# A minibinder at the surface loops of VirB7

The starting design was an 87-residue helical minibinder set against the type IV secretion system putative lipoprotein VirB7 from unclassified Alteromonadaceae. All structures and outcomes described here were computed, and remain plausible predictions untested by experiment.

Target sequence: MKKLIFAAVAALFVSSCSTVPKISSETTAEPGREGFYAVTNLQQFASAQIKNADVFQKYTKVIYSELNVADIEIDKSRLSRSNDYWELKDKDVTAAQRMFVEQLNKYYQKERNLSRVSDAQENTLKVEVALTKYRPNAPRDDSRGRGAGEMYFTEGAGRLYMVTQVSDAQSGELLAVFEDDRELGSTWEKDSQTNNTRRFKQGLYTWIQRIDNAIAQLR

Starting binder: SKLLDLFKKGGLDKKDFYQFLKKRLEFLKERKKKNGGKSESDDFRIELIKQLLKNPEMFDRFYKSYKRNPKKVYKILFGNDDDDDDD

This is the structural model for those sequences.
């Protein structure tokens, strides 16, 4: 009787272990990530790899690098016409970088797991988010992408892909790499610059939150 | 109506949902004609439904959205004019 009661209580406390990261016992051989360990159950990232479990306990602070969009690929495979227009312009890169800062400010205006700082300090992580691919669901909402009066409707703007590198801010030592992809938006609406800007901001905010929570789970 | 209650609960299968869209399109076209083309929201819905009926891949994705969240899809198709039920 005492063992059954104790086991039931222990099972209750363990029943939420689905949120516990699972770290591989073997290192990866992936180029550029040799000696890292794969991690599953980490904030729904499609891929996560870490140097080792013990490295994150000391970190209390974070600096974010500028959003890296320099090498983003545009995948036009979802566009319905073979010559549908979609190009990324310099002003789009600048706008995306500004929106990333806006979402960082919005997220970190409250007390979070890490404290955002402006310069490299002891126990500070440096986080670089790179957008590596975008697969739009509709041609670009401008005069090059659409004729006058043309309307497109999408459940999301497109699929956005990212790689996040986490390093020690002073030494530059790489400590983690997170990879993910997500649809920008979750409801059918007019595919427009205004709606897609909102969808993009929401996607960035979610990744910022997941990165902060992922570090907390690893500490 | 009972049909609208079933719709809001996600109860239409793919075939019935397609027929529902066809009837909705006919209704919206007729309302636009009677109103002299005064509603931009009706123009939005007419064009959306025309594209759904013409593009099977788009229709399939929209139907999946209906099954996930039928009330959200109802709002897309009917908006704020819940009083346009003429049953």
């Amino acid at each position: 009787m005492k063992k059954l009661i104790f086991a039931a209580v222990a099972a209750l406390f363990v029943s939420s272990c689905s949120t516990v990261p699972k770290i591989s016992s073997e290192t990866t051989a992936e180029p550029g990530r040799e000696g890292f360990y794969a991690v599953t159950n980490l904030q729904q990232f499609a891929s996560a790899q870490i140097k080792n479990a013990d490295v994150f306990q000391k970190y209390t602070k974070v600096i974010y690098s500028e959003l890296n969009v320099a090498d983003i690929e545009i995948d036009k495979s979802r566009l319905s016409r073979s010559n549908d227009y979609w190009e990324l312009k310099d002003k789009d890169v600048t706008a995306a970088q500004r929106m990333f800062v806006e979402q960082l400010n919005k997220y970190y205006q409250k007390e979070r797991n890490l404290s955002r700082v402006s310069d490299a300090q002891e126990n500070t992580l440096k986080v670089e988010v790179a957008l590596t691919k975008y697969r739009p669901n509709a041609p670009r909402d401008d005069s090059r992408g659409r004729g006058a009066g043309e309307m497109y409707f999408t459940e999301g703007a497109g699929r956005l892909y990212m790689v996040t590198q986490v390093s020690d801010a002073q030494s530059g030592e790489l400590l983690a790499v997170f990879e993910d992809d997500r649809e920008l938006g979750s409801t059918w609406e007019k595919d427009s610059q205004t709606n897609n800007t909102r969808r993009f901001k929401q996607g960035l905010y979610t990744w910022i939150q997941r990165i902060d929570n992922a570090i907390a789970q690893l500490r | 109506s009972k049909l609208l209650d079933l719709f809001k609960k996600g109860g239409l299968d793919k075939k019935d949902f397609y027929q529902f869209l066809k009837k909705r399109l006919e209704f919206l076209k007729e309302r636009k004609k009677k109103n002299g083309g005064k509603s931009e929201s009706d123009d939005f819905r007419i064009e959306l439904i025309k594209q759904l009926l013409k593009n099977p891949e788009m229709f399939d994705r929209f139907y999946k959205s209906y099954k996930r969240n039928p009330k959200k899809v109802y709002k897309i198709l009917f908006g704020n004019d819940d009083d346009d039920d003429d049953d």

Binder helix 3 gathered F44, E47, L48 and Q51 around target F153. Binder M58, R61 and F62 of helix 4 and I76 of helix 5 lay against target W188, while binder S65 and R68 made polar contacts with target E155. Each trial changed binder residues in the reference, meaning the best design up to that point, and was compared with it.

## The surfaces facing target F153 and W188

Trial 1 combined F44->M, E47->M, L48->I and R61->M. The original helix 3 residues touched target F153, F44 also reached K190, and R61 met W188. Computed binding went down. The variant could not be placed reliably, so no single change could be blamed.

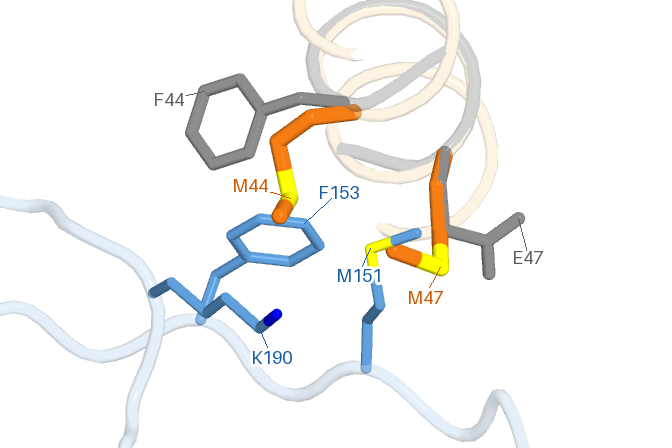
E47->M and F44->M laid onto the earlier pose near target M151, F153 and K190, with old side chains gray, new ones orange and target residues blue. Only one of the repeated predictions is pictured each time, with dashes for its possible hydrogen bonds; a bond that most other predictions lack is treated as absent in the text.

Trial 2 made L48->W, replacing a leucine that rested against target F153. The result was a predicted loss. No dependable binding geometry emerged, though the indole may have been too bulky for this site.

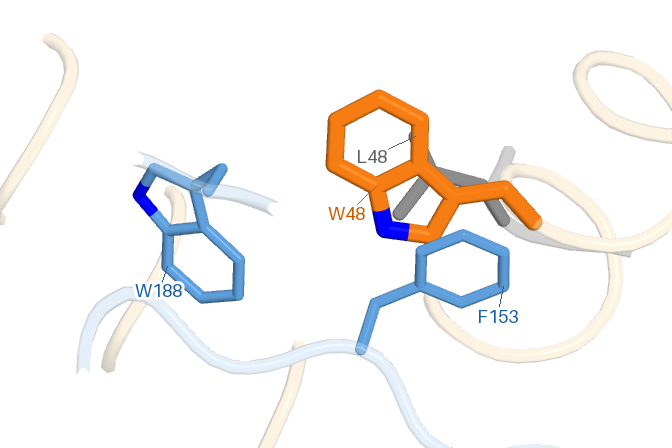
L48->W beside target F153 and W188.

Trial 3 introduced E47->K beside target F153, M58->I and F62->M against W188, and R68->S at the salt bridge to E155. It underperformed badly in silico. Its placement was uncertain, but giving up an aromatic ring and a charge pair could both have contributed.

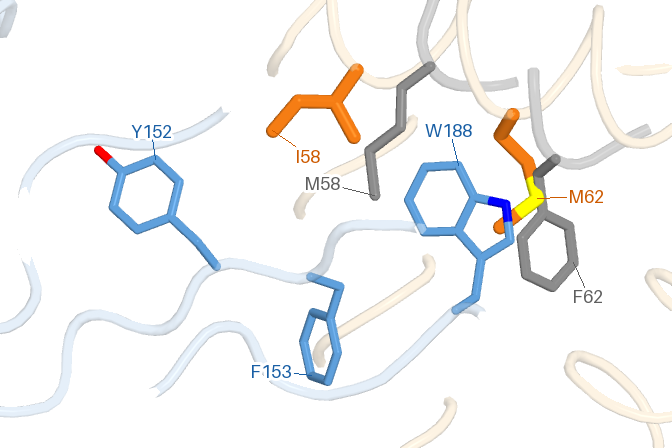
M58->I and F62->M with target Y152, F153 and W188.

Trial 4 made L48->I alone, at the contact with target F153. The modelled interface improved greatly, and this design became the reference. Isoleucine, which branches nearer the backbone, touched both F153 and W188, and bridging these rings probably helped. Binder M58 moved from target W188 to Y152, and R61 gained contact with target R78, including a backbone hydrogen bond, although Q51 lost its bond to target M151. The other changes in trial 1 had apparently masked this benefit.

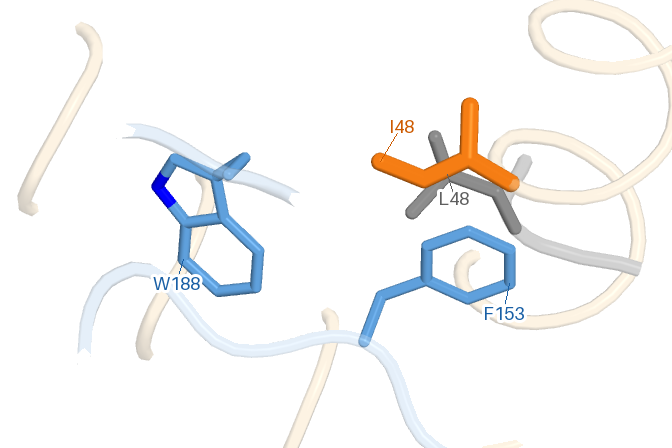
L48->I beside target F153 and W188.

Trial 5 paired I48->V, at that bridge, with E57->V, where helix 4 met target S80. Computed binding fell sharply. V48 kept F153 but lost W188, V57 only grazed S80, and binder S65 lost its hydrogen bond to target E155. Valine may have been too short at either position.

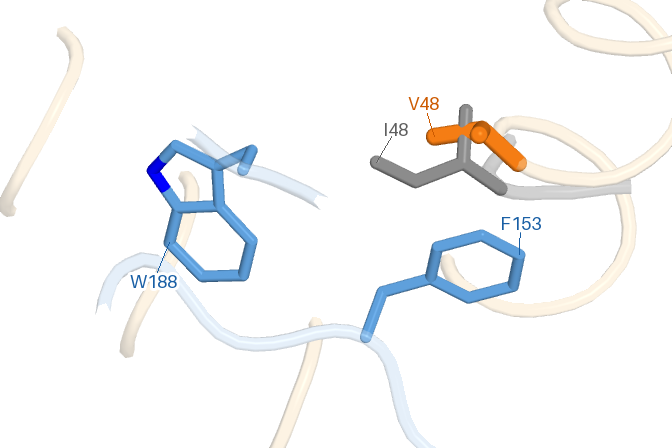
I48->V with target F153 and W188.

In trial 6, M58->F replaced a methionine lying against target Y152 and F153. A large predicted loss followed. The new ring touched F153 and W188 but not Y152, suggesting that a flexible chain followed this loop better than a rigid ring.

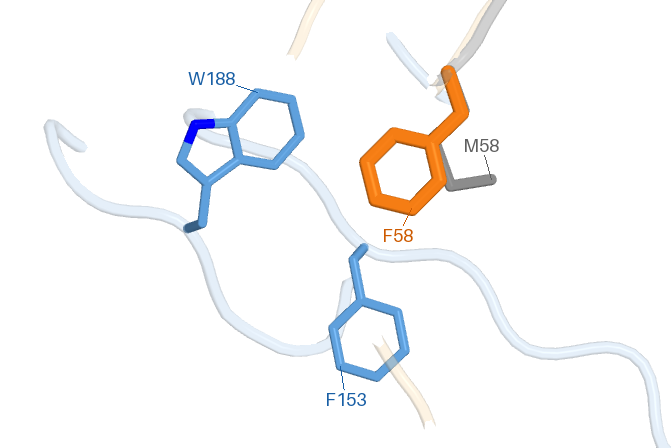
M58->F near target F153 and W188, with the old binder laid onto the new pose.

## The rim around the aromatic contacts

Trial 7 combined F44->Y, E47->A, Q51->S and E57->K. F44 had touched target F153 and E189, E47 and Q51 had touched M151 and F153, and E57 had met S80. The modelled interface deteriorated severely. Y44 only brushed the target, and A47 retained just M151. S51 and K57 hydrogen-bonded to the target backbone at M151 and S77, respectively, but these bonds seemingly could not offset looser helix 3 packing around F153.

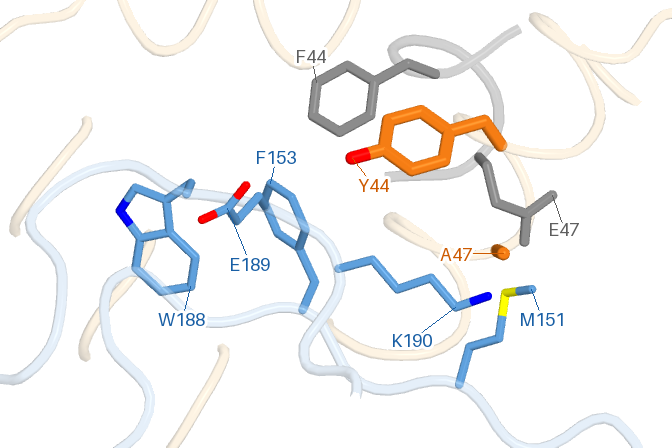
F44->Y and E47->A with target M151, F153, W188, E189 and K190.

Trial 8 altered helix 5 with K72->S and I76->Y. K72 had bonded to the backbone of target S186 and touched T187, while I76 lay against W188. Computed binding dropped steeply, and the complex was poorly defined. Serine may have lacked the reach of lysine, or tyrosine may have crowded W188.

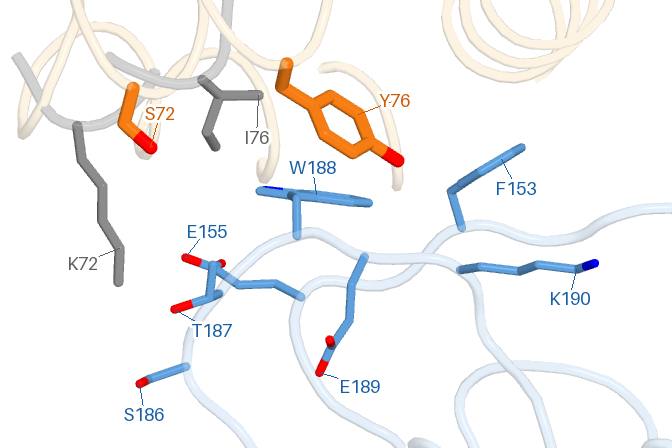
I76->Y and K72->S near target F153, E155 and S186 through K190.

Trial 9 made I48->V and I76->V, shortening two residues that touched target W188, the first also F153. This variant strongly underperformed in silico. V76 still reached W188, whereas binder V48 and R61 did not. As in trial 5, the broken bridge at position 48 was a plausible cause, though it was not isolated.

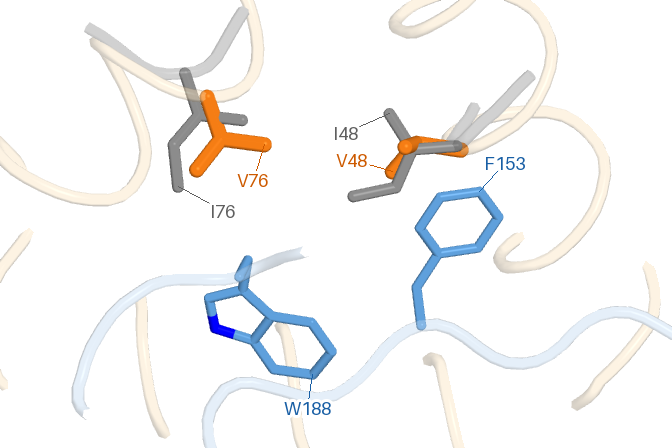
I48->V and I76->V with target F153 and W188.

## Helix 4 and its neighbours

Trial 10 combined I48->L at the bridge, M58->A beside target Y152 and F153, S65->W at the hydrogen bonds to E155 and W188, and R68->H at the E155 salt bridge. The predicted loss was large. Without a trustworthy placement, crowding by the new tryptophan could not be distinguished from lost packing or polar contacts.

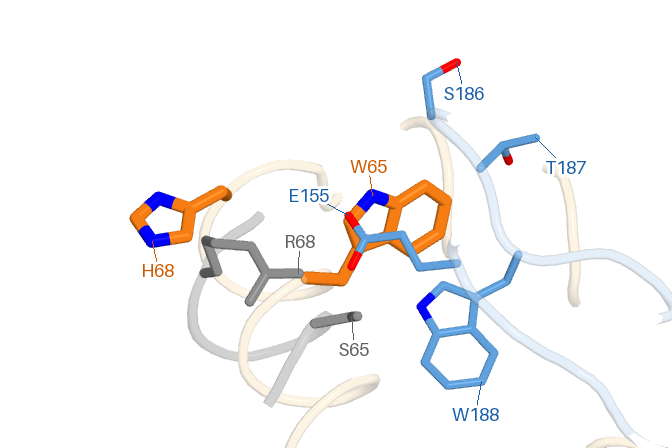
S65->W and R68->H with target E155, S186, T187 and W188.

Trial 11 made I48->V, E57->D, R61->K and S65->A. These affected the bridge, the contact with target S80, the hydrogen bonds from R61 to the target backbone at R78 and N137, and those from S65 to E155 and W188. Computed binding went far down, and the new contacts could not be assigned. Although conservative, each change reduced reach or hydrogen-bonding capacity, and the costs may have accumulated.

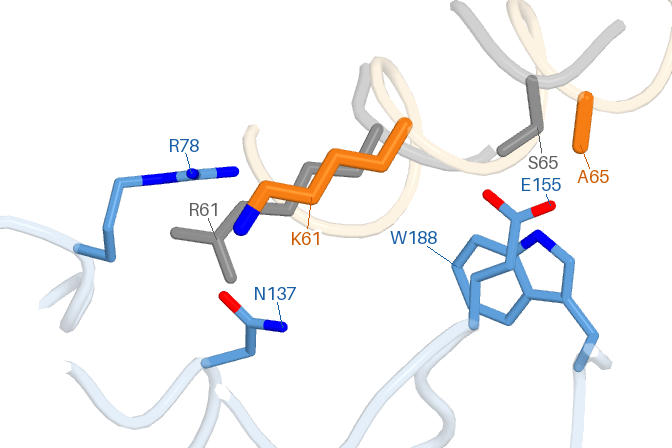
R61->K and S65->A with target R78, N137, E155 and W188.

Trial 12 paired E57->D, next to target S80, with F62->Q, against W188. The modelled interface deteriorated markedly, leaving the binder's position unresolved. A polar amide was probably a poor substitute for a phenyl ring against tryptophan, although the shorter acid could also have mattered.

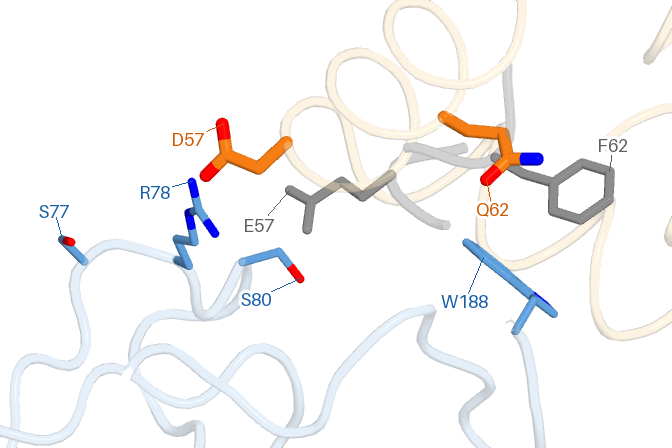
F62->Q and E57->D with target S77, R78, S80 and W188.

Trial 13 made E47->I on neighbouring helix 3, where glutamate touched target M151 and F153. It brought a large predicted loss. I47 kept only M151. Binder Q51 also lost target F153, M58 traded Y152 for W188, and R61 lost its bond to the R78 backbone. The branched side chain may therefore have disturbed the seating of both helices.

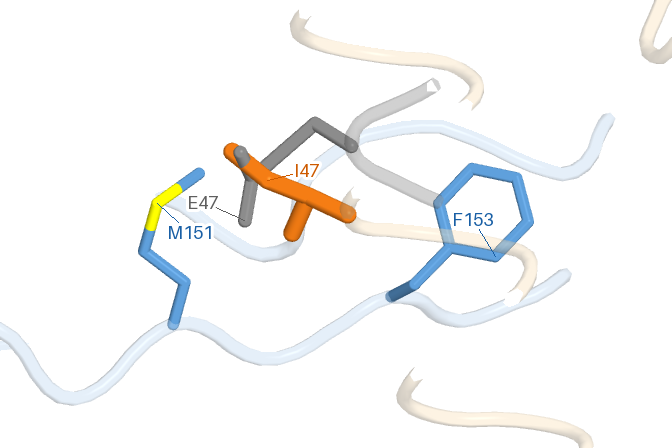
E47->I beside target M151 and F153.

Trial 14 combined Q51->V, R61->D, F62->Y and S65->L. Q51 had touched target M151 and F153, and the others had touched W188, with R61 also bonding to R78 and N137, and S65 to E155 and W188. The design underperformed by a wide margin in silico. No reliable arrangement was found, but aspartate and leucine side chains could not have donated the original hydrogen bonds, which may have contributed.

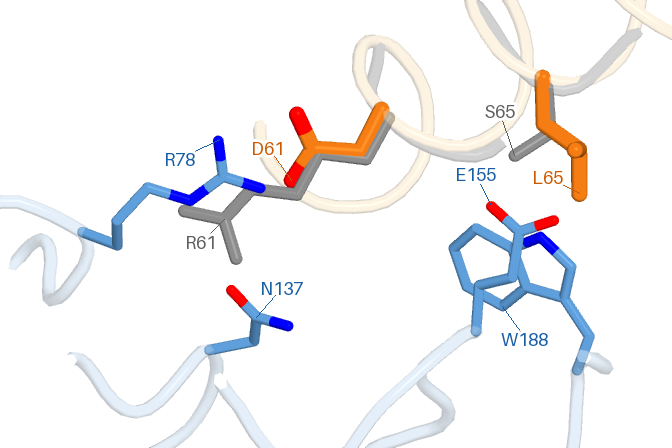
R61->D and S65->L laid onto the earlier pose near target R78, N137, E155 and W188.

## The target M151 to F153 loop and the binder's periphery

Trial 15 introduced I48->F, between target F153 and W188, and Q51->T, beside M151 and F153. Computed binding went up, and both changes were carried forward. F48 preserved the bridge and T51 retained F153, while binder R61 no longer lay against target R78. A phenyl ring plausibly suited its aromatic neighbours without the bulk of tryptophan, but threonine's contribution could not be separated.

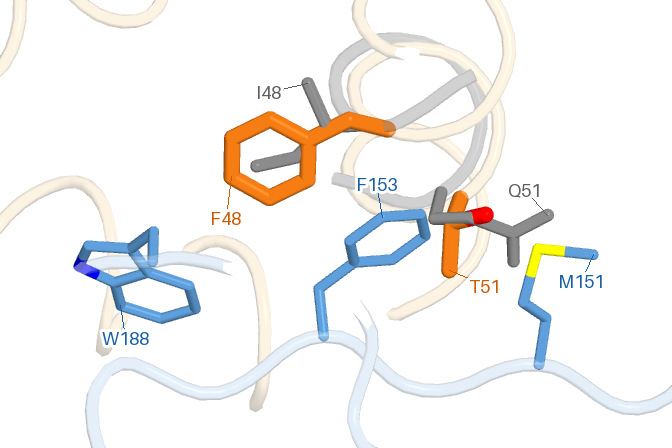
I48->F and Q51->T with target M151, F153 and W188.

Trial 16 combined E47->D, M58->Q, I76->T and F78->L. E47 had touched target M151 and F153, M58 had touched Y152 and F153, and I76 had met W188. Binder F78 had no persistent target contact. The outcome was a predicted gain, making this the reference. Q58 stayed against Y152 and hydrogen-bonded to the backbone of M151 and F153. D47 kept M151, T76 kept W188, and L78 remained unengaged. Binder R61 lost target W188, and S65 lost its bond to E155. The new amide bonds may have outweighed these losses, although no change was tested alone.

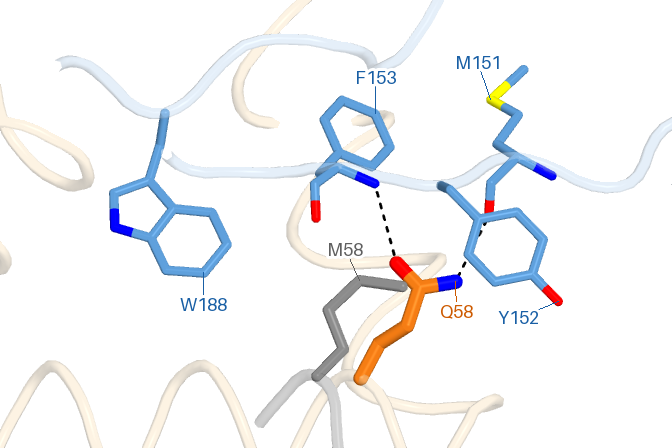
M58->Q with target M151, Y152, F153 and W188.

Trial 17 made Q19->K and N35->E in helix 2, where neither residue consistently touched the target. Computed binding was essentially unchanged, and the reference was kept. The replacements also made no lasting contact, which probably explained the result.

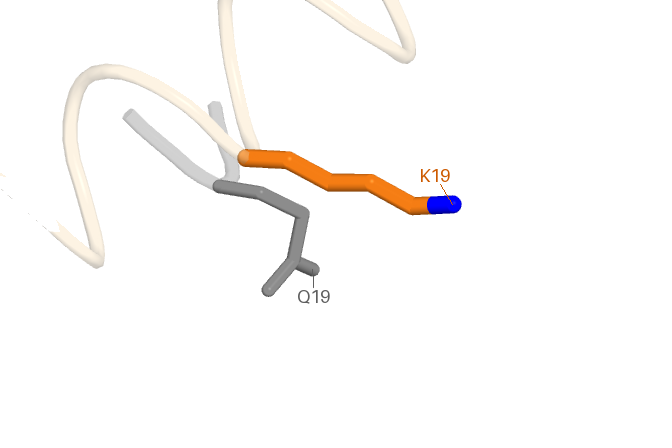
Q19->K, with no target residue near enough to be drawn.

## The complete interface

The trial 16 design was the best overall and far outperformed the start in silico, with a confidently modelled interface. It carried E47->D, L48->F, Q51->T, M58->Q, I76->T and F78->L.

Final binder: SKLLDLFKKGGLDKKDFYQFLKKRLEFLKERKKKNGGKSESDDFRIDFIKTLLKNPEQFDRFYKSYKRNPKKVYKTLLGNDDDDDDD

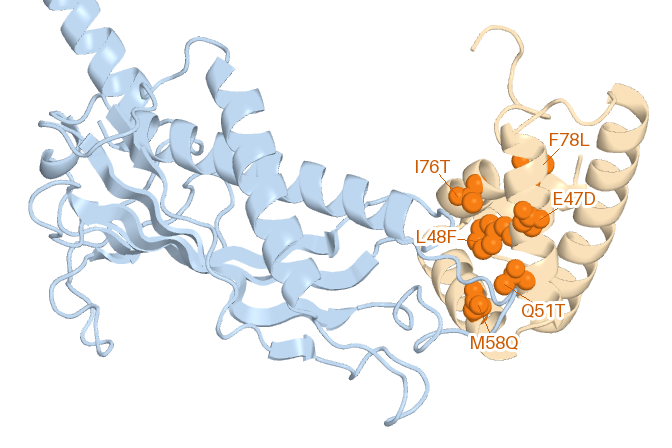
The final complex, with the target pale blue, the binder pale orange and side chains differing from the start as orange spheres.

The predictions favored a binder that enclosed target F153 and W188. The clearest evidence concerned binder position 48, where isoleucine reached both rings, as did phenylalanine alongside T51. Binder F44 and F62 supplied further aromatic contacts, with the smaller D47, T51 and T76 around them.

Beyond this core, the favored design used polar side chains to hold the target's loops. Binder Q58 bonded to the backbone at M151 and F153, R61 at R78 and N137, and K72 at S186. K72 also formed a salt bridge with target E155, E57 bonded to target S80, and the small S65 sat against target W188.

The predictions argued directly against tryptophan at binder position 48, phenylalanine at 58 and isoleucine at 47. Valine at 48 and replacements of F44, E57, R61, F62, S65, R68 or K72 also accompanied predicted losses, but only in combinations, so their individual costs remained uncertain.